Client: What surface does this minibinder cover on septicolysin from Acetobacter?

Target sequence: MKLAEALVLRGDLQKRQGQLHARIKRNTLVQEGEHPAEDPNALLTQYEESALELRTLICAINHTNAHTPFESGTMTDALAERDRLRALVSVVQDIASAATVTRAAQTRSEIRFVPTMNVAALQKKADKLSRDLRDLDVKIQSANWTVDLMTL

Starting binder, 69 residues: STEAEIRRILERTFAFWLSEIRMAIREGLKKGPSKKVEEAARVLEELEKVPASAAALSAASRVSDELNQ

This is the structural model for those sequences.
């Protein structure tokens, strides 16, 4: 299977776990004289099995990313760089928003606020980081569909 | 092998979603017939004919999500 297909499976396996967890919780208590709609112990066994399955799938994905060349490094290096860019885009955009003066002029007694950072420069930095993130993400997504999942 | 193990995980996860859809259809029918439940039953019949794949899995997940709205 392709690496991208394994990533889809990982997401849906995690959703399966969430459904099992919710179904267990719904069946832990019943009105006196009734029985649960499903056996919560059997559902817990299925959840425990799914945890081993998820570990197996994560190990295969991580192994593939670590052994797949990507630009000057590996897919693992590229994924870390994507995380770095995502974090920077988020923080720089939040800082730019925080530095923007939006104060209403109708306060009876007011303290004026002035920016201590250049908002326009912060926005330009965010725009470049966002472009670099998009360009990297396109390459990662393309590689995900090209690379086969490595199985030991 | 790990490849065979990953294939079984795909198959089990797909079977899980088909079971979720069957349960949601059964619960929906208790409330009376609806076009939403009838369409889900038709899609379920088609999904039961195909092998497990990432595309089939995504289609099953969407049907389950729609039934729970």
């Amino acid at each position: 299977m392709k690496l991208a297909e394994a990533l889809v499976l990982r997401g849906d396996l995690q959703k399966r776990q969430g459904q099992l967890h919710a179904r267990i919780k719904r069946n832990t208590l019943v009105q006196e004289g009734e029985h649960p709609a499903e056996d919560p112990n059997a559902l817990l066994t299925q959840y425990e099995e799914s945890a081993l399955e998820l570990r197996t799938l994560i190990c295969a994905i991580n192994h593939t990313n670590a052994h797949t060349p990507f630009e000057s490094g590996t897919m693992t290096d590229a994924l870390a760089e994507r995380d770095r860019l995502r974090a920077l885009v988020s923080v720089v955009q939040d800082i730019a928003s925080a530095a923007t003066v939006t104060r209403a002029a109708q306060t009876r007694s007011e303290i004026r606020f002035v920016p201590t950072m250049n908002v326009a420069a912060l926005q330009k930095k965010a725009d470049k980081l966002s472009r670099d993130l998009r360009d990297l993400d396109v390459k990662i997504q393309s590689a995900n569909w090209t690379v086969d999942l490595m199985t030991l | 092998s790990t490849e065979a193990e990953i294939r079984r995980i795909l198959e089990r996860t797909f079977a899980f979603w088909l079971s979720e859809i069957r349960m949601a259809i059964r619960e929906g029918l208790k409330k009376g017939p609806s076009k939403k439940v009838e369409e889900a039953a038709r899609v379920l019949e088609e999904l039961e004919k195909v092998p497990a794949s990432a595309a089939a899995l995504s289609a099953a997940s969407r049907v389950s999500d729609e039934l729970n709205q």

Consultant: It covers a mostly helical face where leucines lie among charged and polar side chains, along with loop residues at both ends of the target chain. The structures and all changes in binding are predictions, not measurements.

Binder helix 1 runs from target T151, across L9, to L20 and R23. Binder helix 3 sits alongside, against target E5, L9 and D12. Each trial edits the parent, meaning the best binder so far.

Client: How does the first trial, E3Y+F16E, fare?

Consultant: It ranks far lower than the start. In the parent, binder E3 touches target T151, and F16 lies against target R16, Q19 and L20. The variant has no reliable pose. Putting a charge in place of a ring beside a leucine is plausibly costly, but the two edits cannot be separated.

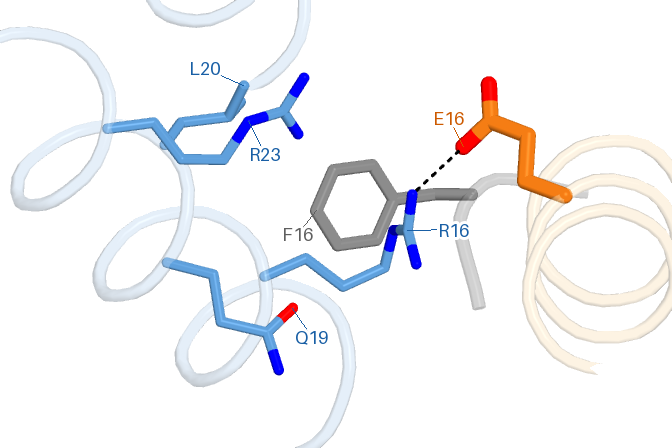
F16E near target R16, Q19, L20 and R23, with the old side chain gray, the new one orange and target residues blue. Only one of the repeated predictions is pictured each time, with dashes for its possible hydrogen bonds; the description keeps to bonds found in a majority of the models.

Client: What about F16Q alone?

Consultant: Predicted affinity falls. The glutamine hydrogen-bonds to target R16 but gives up Q19 and L20, and binder T13 loses contact with target D12. One polar bond apparently cannot replace the ring's broad nonpolar surface.

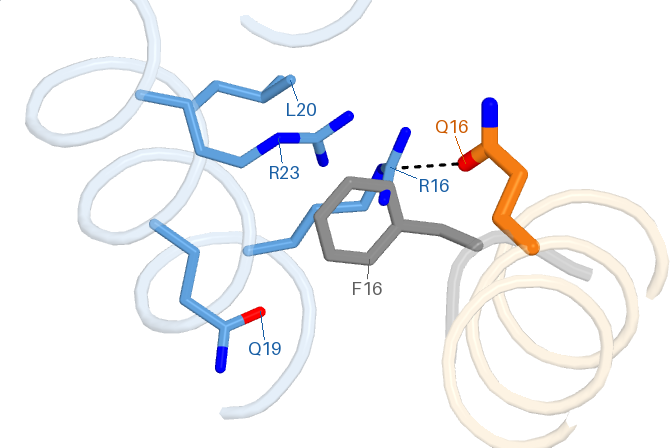
F16Q beside target R16, Q19, L20 and R23.

Client: And T2E+E20M, both in helix 1?

Consultant: This pair ranks higher and becomes the parent. Binder E2 keeps threonine's contact with target T151 and adds a hydrogen bond to the L152 backbone. Binder M20 trades a salt bridge with target R23 for packing against Q19 and R23, whose carbon stems can suit a flexible, nonpolar side chain. Either edit could supply the gain.

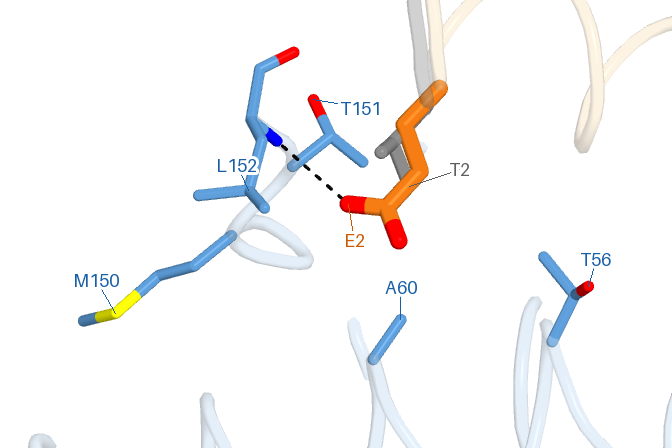
T2E with target M150, T151 and L152.

Client: What does S58D do in helix 3?

Consultant: Predicted affinity is essentially unchanged, so the parent stays. The serine only grazes target V8 and D12. The aspartate brings its negative charge near that of D12, with no evident net cost.

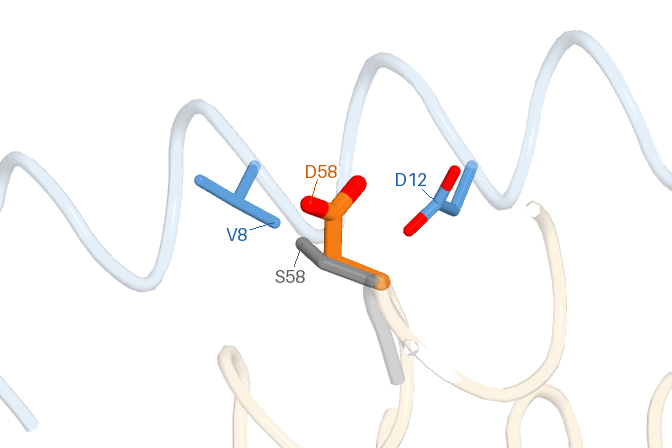
S58D next to target V8 and D12.

Client: How about L10D+F16Y?

Consultant: That is computed to be strongly unfavorable. Binder L10 normally meets target L9, while F16 covers target R16, Q19 and L20. The variant cannot be placed with confidence. A charge against leucine could be costly, as could the ring's added hydroxyl, but neither is tested alone.

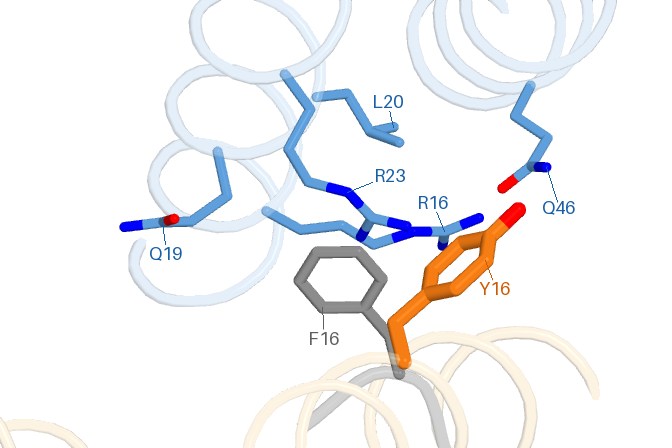
F16Y laid onto the parent's pose, near target R16, Q19, L20, R23 and Q46.

Client: What happens with I9Y+T13Y?

Consultant: The design ranks far below the parent. Binder I9 fits against target L9, E53 and T56, and T13 against target L9 and D12. No dependable pose emerges with the tyrosines, so it is only an inference that two large rings crowd this central stretch.

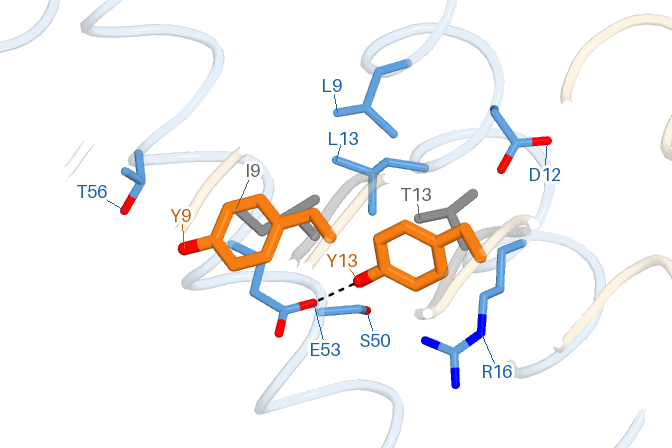
I9Y+T13Y among target L9, D12, L13, R16, E53 and T56.

Client: And E2D+R12G?

Consultant: Predicted affinity is lower. The shorter binder D2 touches target L152 but loses the backbone hydrogen bond and the T151 contact. Glycine removes binder R12's salt bridge to target E53, scarcely reaches target R16, and may loosen the helix. A new hydrogen bond from binder S61 to target K15 does not appear to compensate.

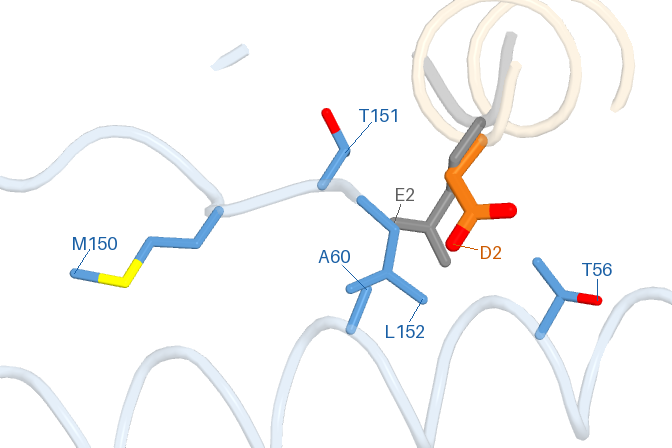
E2D near target M150, T151 and L152.

Client: What comes of S64F?

Consultant: Predicted affinity rises, and the edit is carried forward. The serine in helix 3 has no lasting contact with the target, whereas the ring reaches target Q19. Binder W17 also gains a hydrogen bond to the backbone of target D12. The larger side chain probably helps by extending the covered surface.

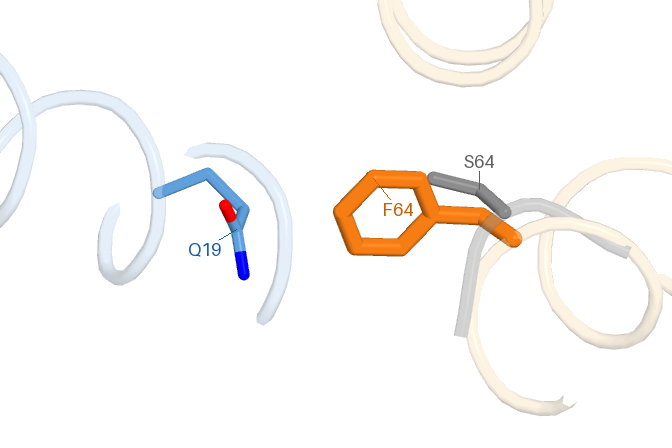
S64F beside target Q19.

Client: How does E2L+L57R compare with that parent?

Consultant: It is far inferior by the score. Binder L2 still touches target T151 but loses the bond to L152. Binder R57 keeps leucine's contacts with target L9 and D12, adding V8 and a salt bridge to D12. Elsewhere, binder T13 gains a bond to target R16, while W17 loses its backbone bond and A54 leaves target V8. Partly burying arginine may cost more than its salt bridge returns, though E2L could share the blame.

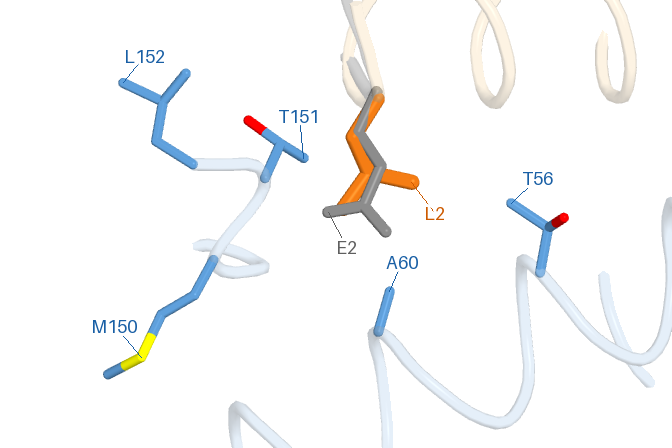
E2L with target M150, T151 and L152.

Client: What about L10F+F16Q?

Consultant: Predicted affinity falls steeply. Binder F10 reaches target M1 and E5 as well as L9, but Q16 again bonds to target R16 while abandoning Q19 and L20. Binder T13 and W17 lose interactions with target D12, and M20 loses target R23. F16Q is already unfavorable alone, and the new contacts do not rescue it.

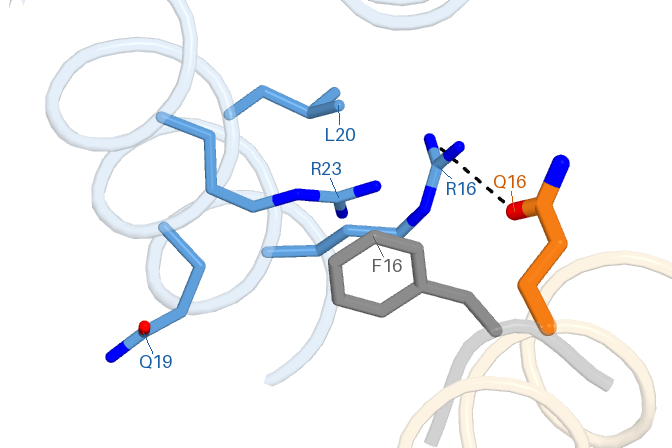
F16Q facing target R16, Q19, L20 and R23.

Client: And W17F+S58D?

Consultant: The pair is computed to be favorable and becomes the parent. Binder W17 lies against target K15 and Q19 and bonds to the D12 backbone. F17 gives up that bond and settles against target D12, K15 and R16, while binder T13 now touches and hydrogen-bonds to R16. Binder D58 meets target V8, still near the like charge of D12. Since S58D alone is neutral on an earlier parent, the smaller ring's fit is the likelier cause.

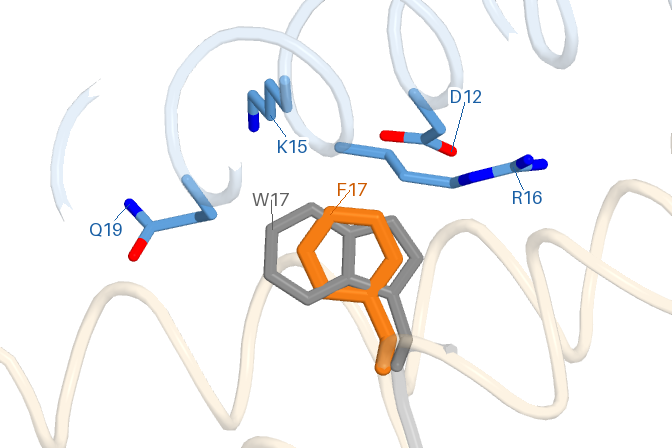
W17F among target D12, K15, R16 and Q19.

Client: What does F64I do?

Consultant: It ranks lower. The ring's contact with target Q19 disappears, and isoleucine only brushes target K15. Binder M20 loses target R23 and D58 loses target V8, although the binder's S61 backbone gains a bond to K15. With serine also inferior here, the position seems to need the ring's reach or flat face, beyond simple hydrophobicity.

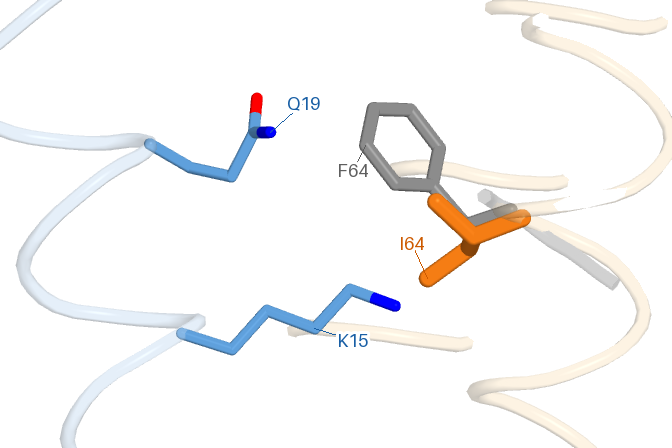
F64I near target K15 and Q19.

Client: How does D58W+D65E turn out?

Consultant: It ranks about level with the parent and is not kept. Binder W58 touches target V8 just as aspartate does. Binder E65 preserves D65's salt bridge to target K15 and adds some packing, while S61 loses its bond to that lysine. Removing the charge near target D12 brings no clear benefit in this pairing.

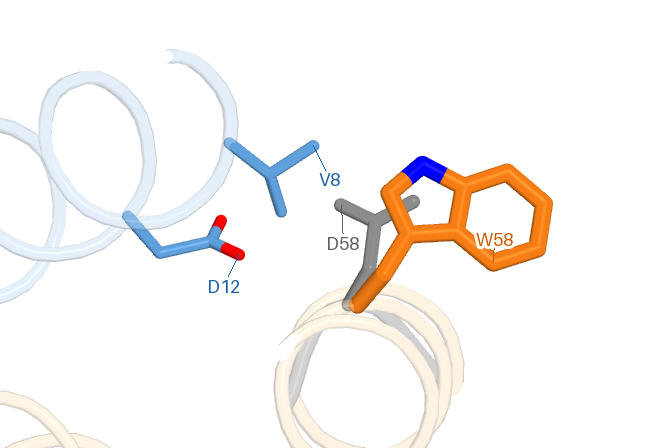
D58W beside target V8 and D12.

Client: What about A54K?

Consultant: Predicted affinity is much lower. Alanine sits against target E5 and V8. Lysine keeps both and reaches target W145, but forms no salt bridge with E5, and binder D58 loses V8. The contacts alone do not explain so large a drop. Perhaps a long, charged side chain fits poorly where the helices approach closely.

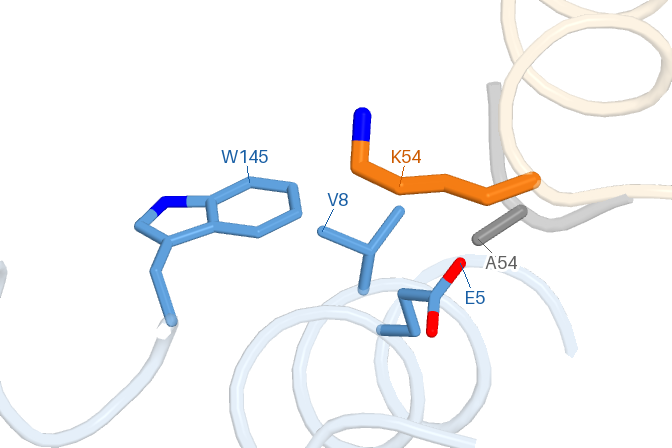
A54K with target E5, V8 and W145.

Client: And R12W+F17D?

Consultant: It ranks far lower. Binder W12 touches target E53 without arginine's salt bridge, though it also removes a like charge near target R16. Binder D17 replaces the ring's packing with a negative charge near target D12, and binder T13 lets go of target R16. Lost packing, repulsion and the missing bridge may all contribute.

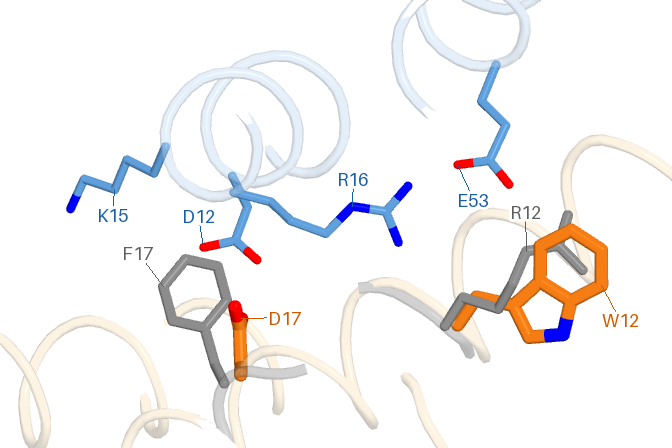
R12W+F17D near target D12, K15, R16 and E53.

Client: What happens with F17R+M20E?

Consultant: The pair is computed to be highly unfavorable. Binder R17 forms a salt bridge with target D12, touches K15 and hydrogen-bonds to Q19, while binder E20 restores the bridge to target R23. However, binder positions 13 and 17 both lose target R16. These charge pairs probably repay too little for shedding water and displacing nonpolar packing.

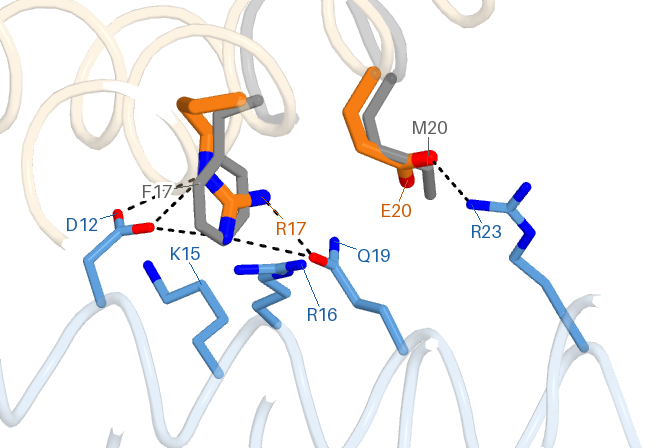
F17R+M20E among target D12, K15, R16, Q19 and R23.

Client: Which design is best overall?

Consultant: The one carrying T2E+W17F+E20M+S58D+S64F. It ranks far higher than the start, and its interface is predicted with confidence.

Final sequence: SEEAEIRRILERTFAFFLSMIRMAIREGLKKGPSKKVEEAARVLEELEKVPASAAALDAASRVFDELNQ

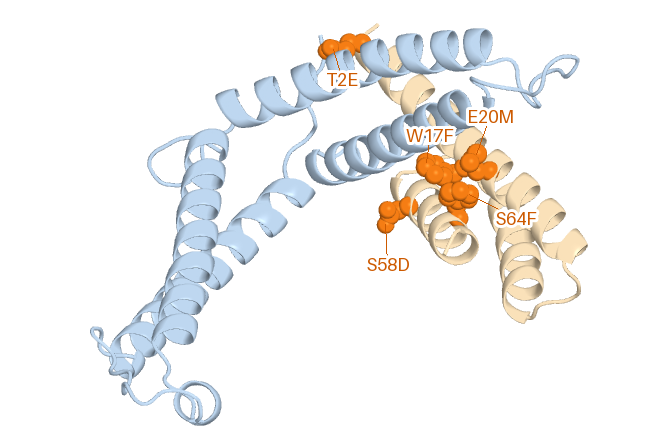
The whole final complex, with the target pale blue, the binder pale orange and side chains that differ from the start as orange spheres.

Client: So what does this target want from a binder?

Consultant: The predictions favor nonpolar side chains laid over the largely polar target stretch from D12 to R23. Single edits support phenylalanine at binder positions 16 and 64, while support for F17 and M20 comes from paired edits. Around target V8 and L9, they favor keeping binder I9, L10 and L57 aliphatic, and T13 and A54 small.

Polar contacts complete the modelled interface: binder E2 with the target L152 backbone, R12 with target E53, S61 with target D12 and K15, and D65 with target K15. Binder position 58 appears tolerant.

The predictions argue against glutamine at binder position 16 and lysine at 54. Paired edits also caution against charges at 10, 16, 17 or 57, and against tyrosines together at 9 and 13. Above all, they disfavor trading a well-seated ring for a hydrogen bond or salt bridge.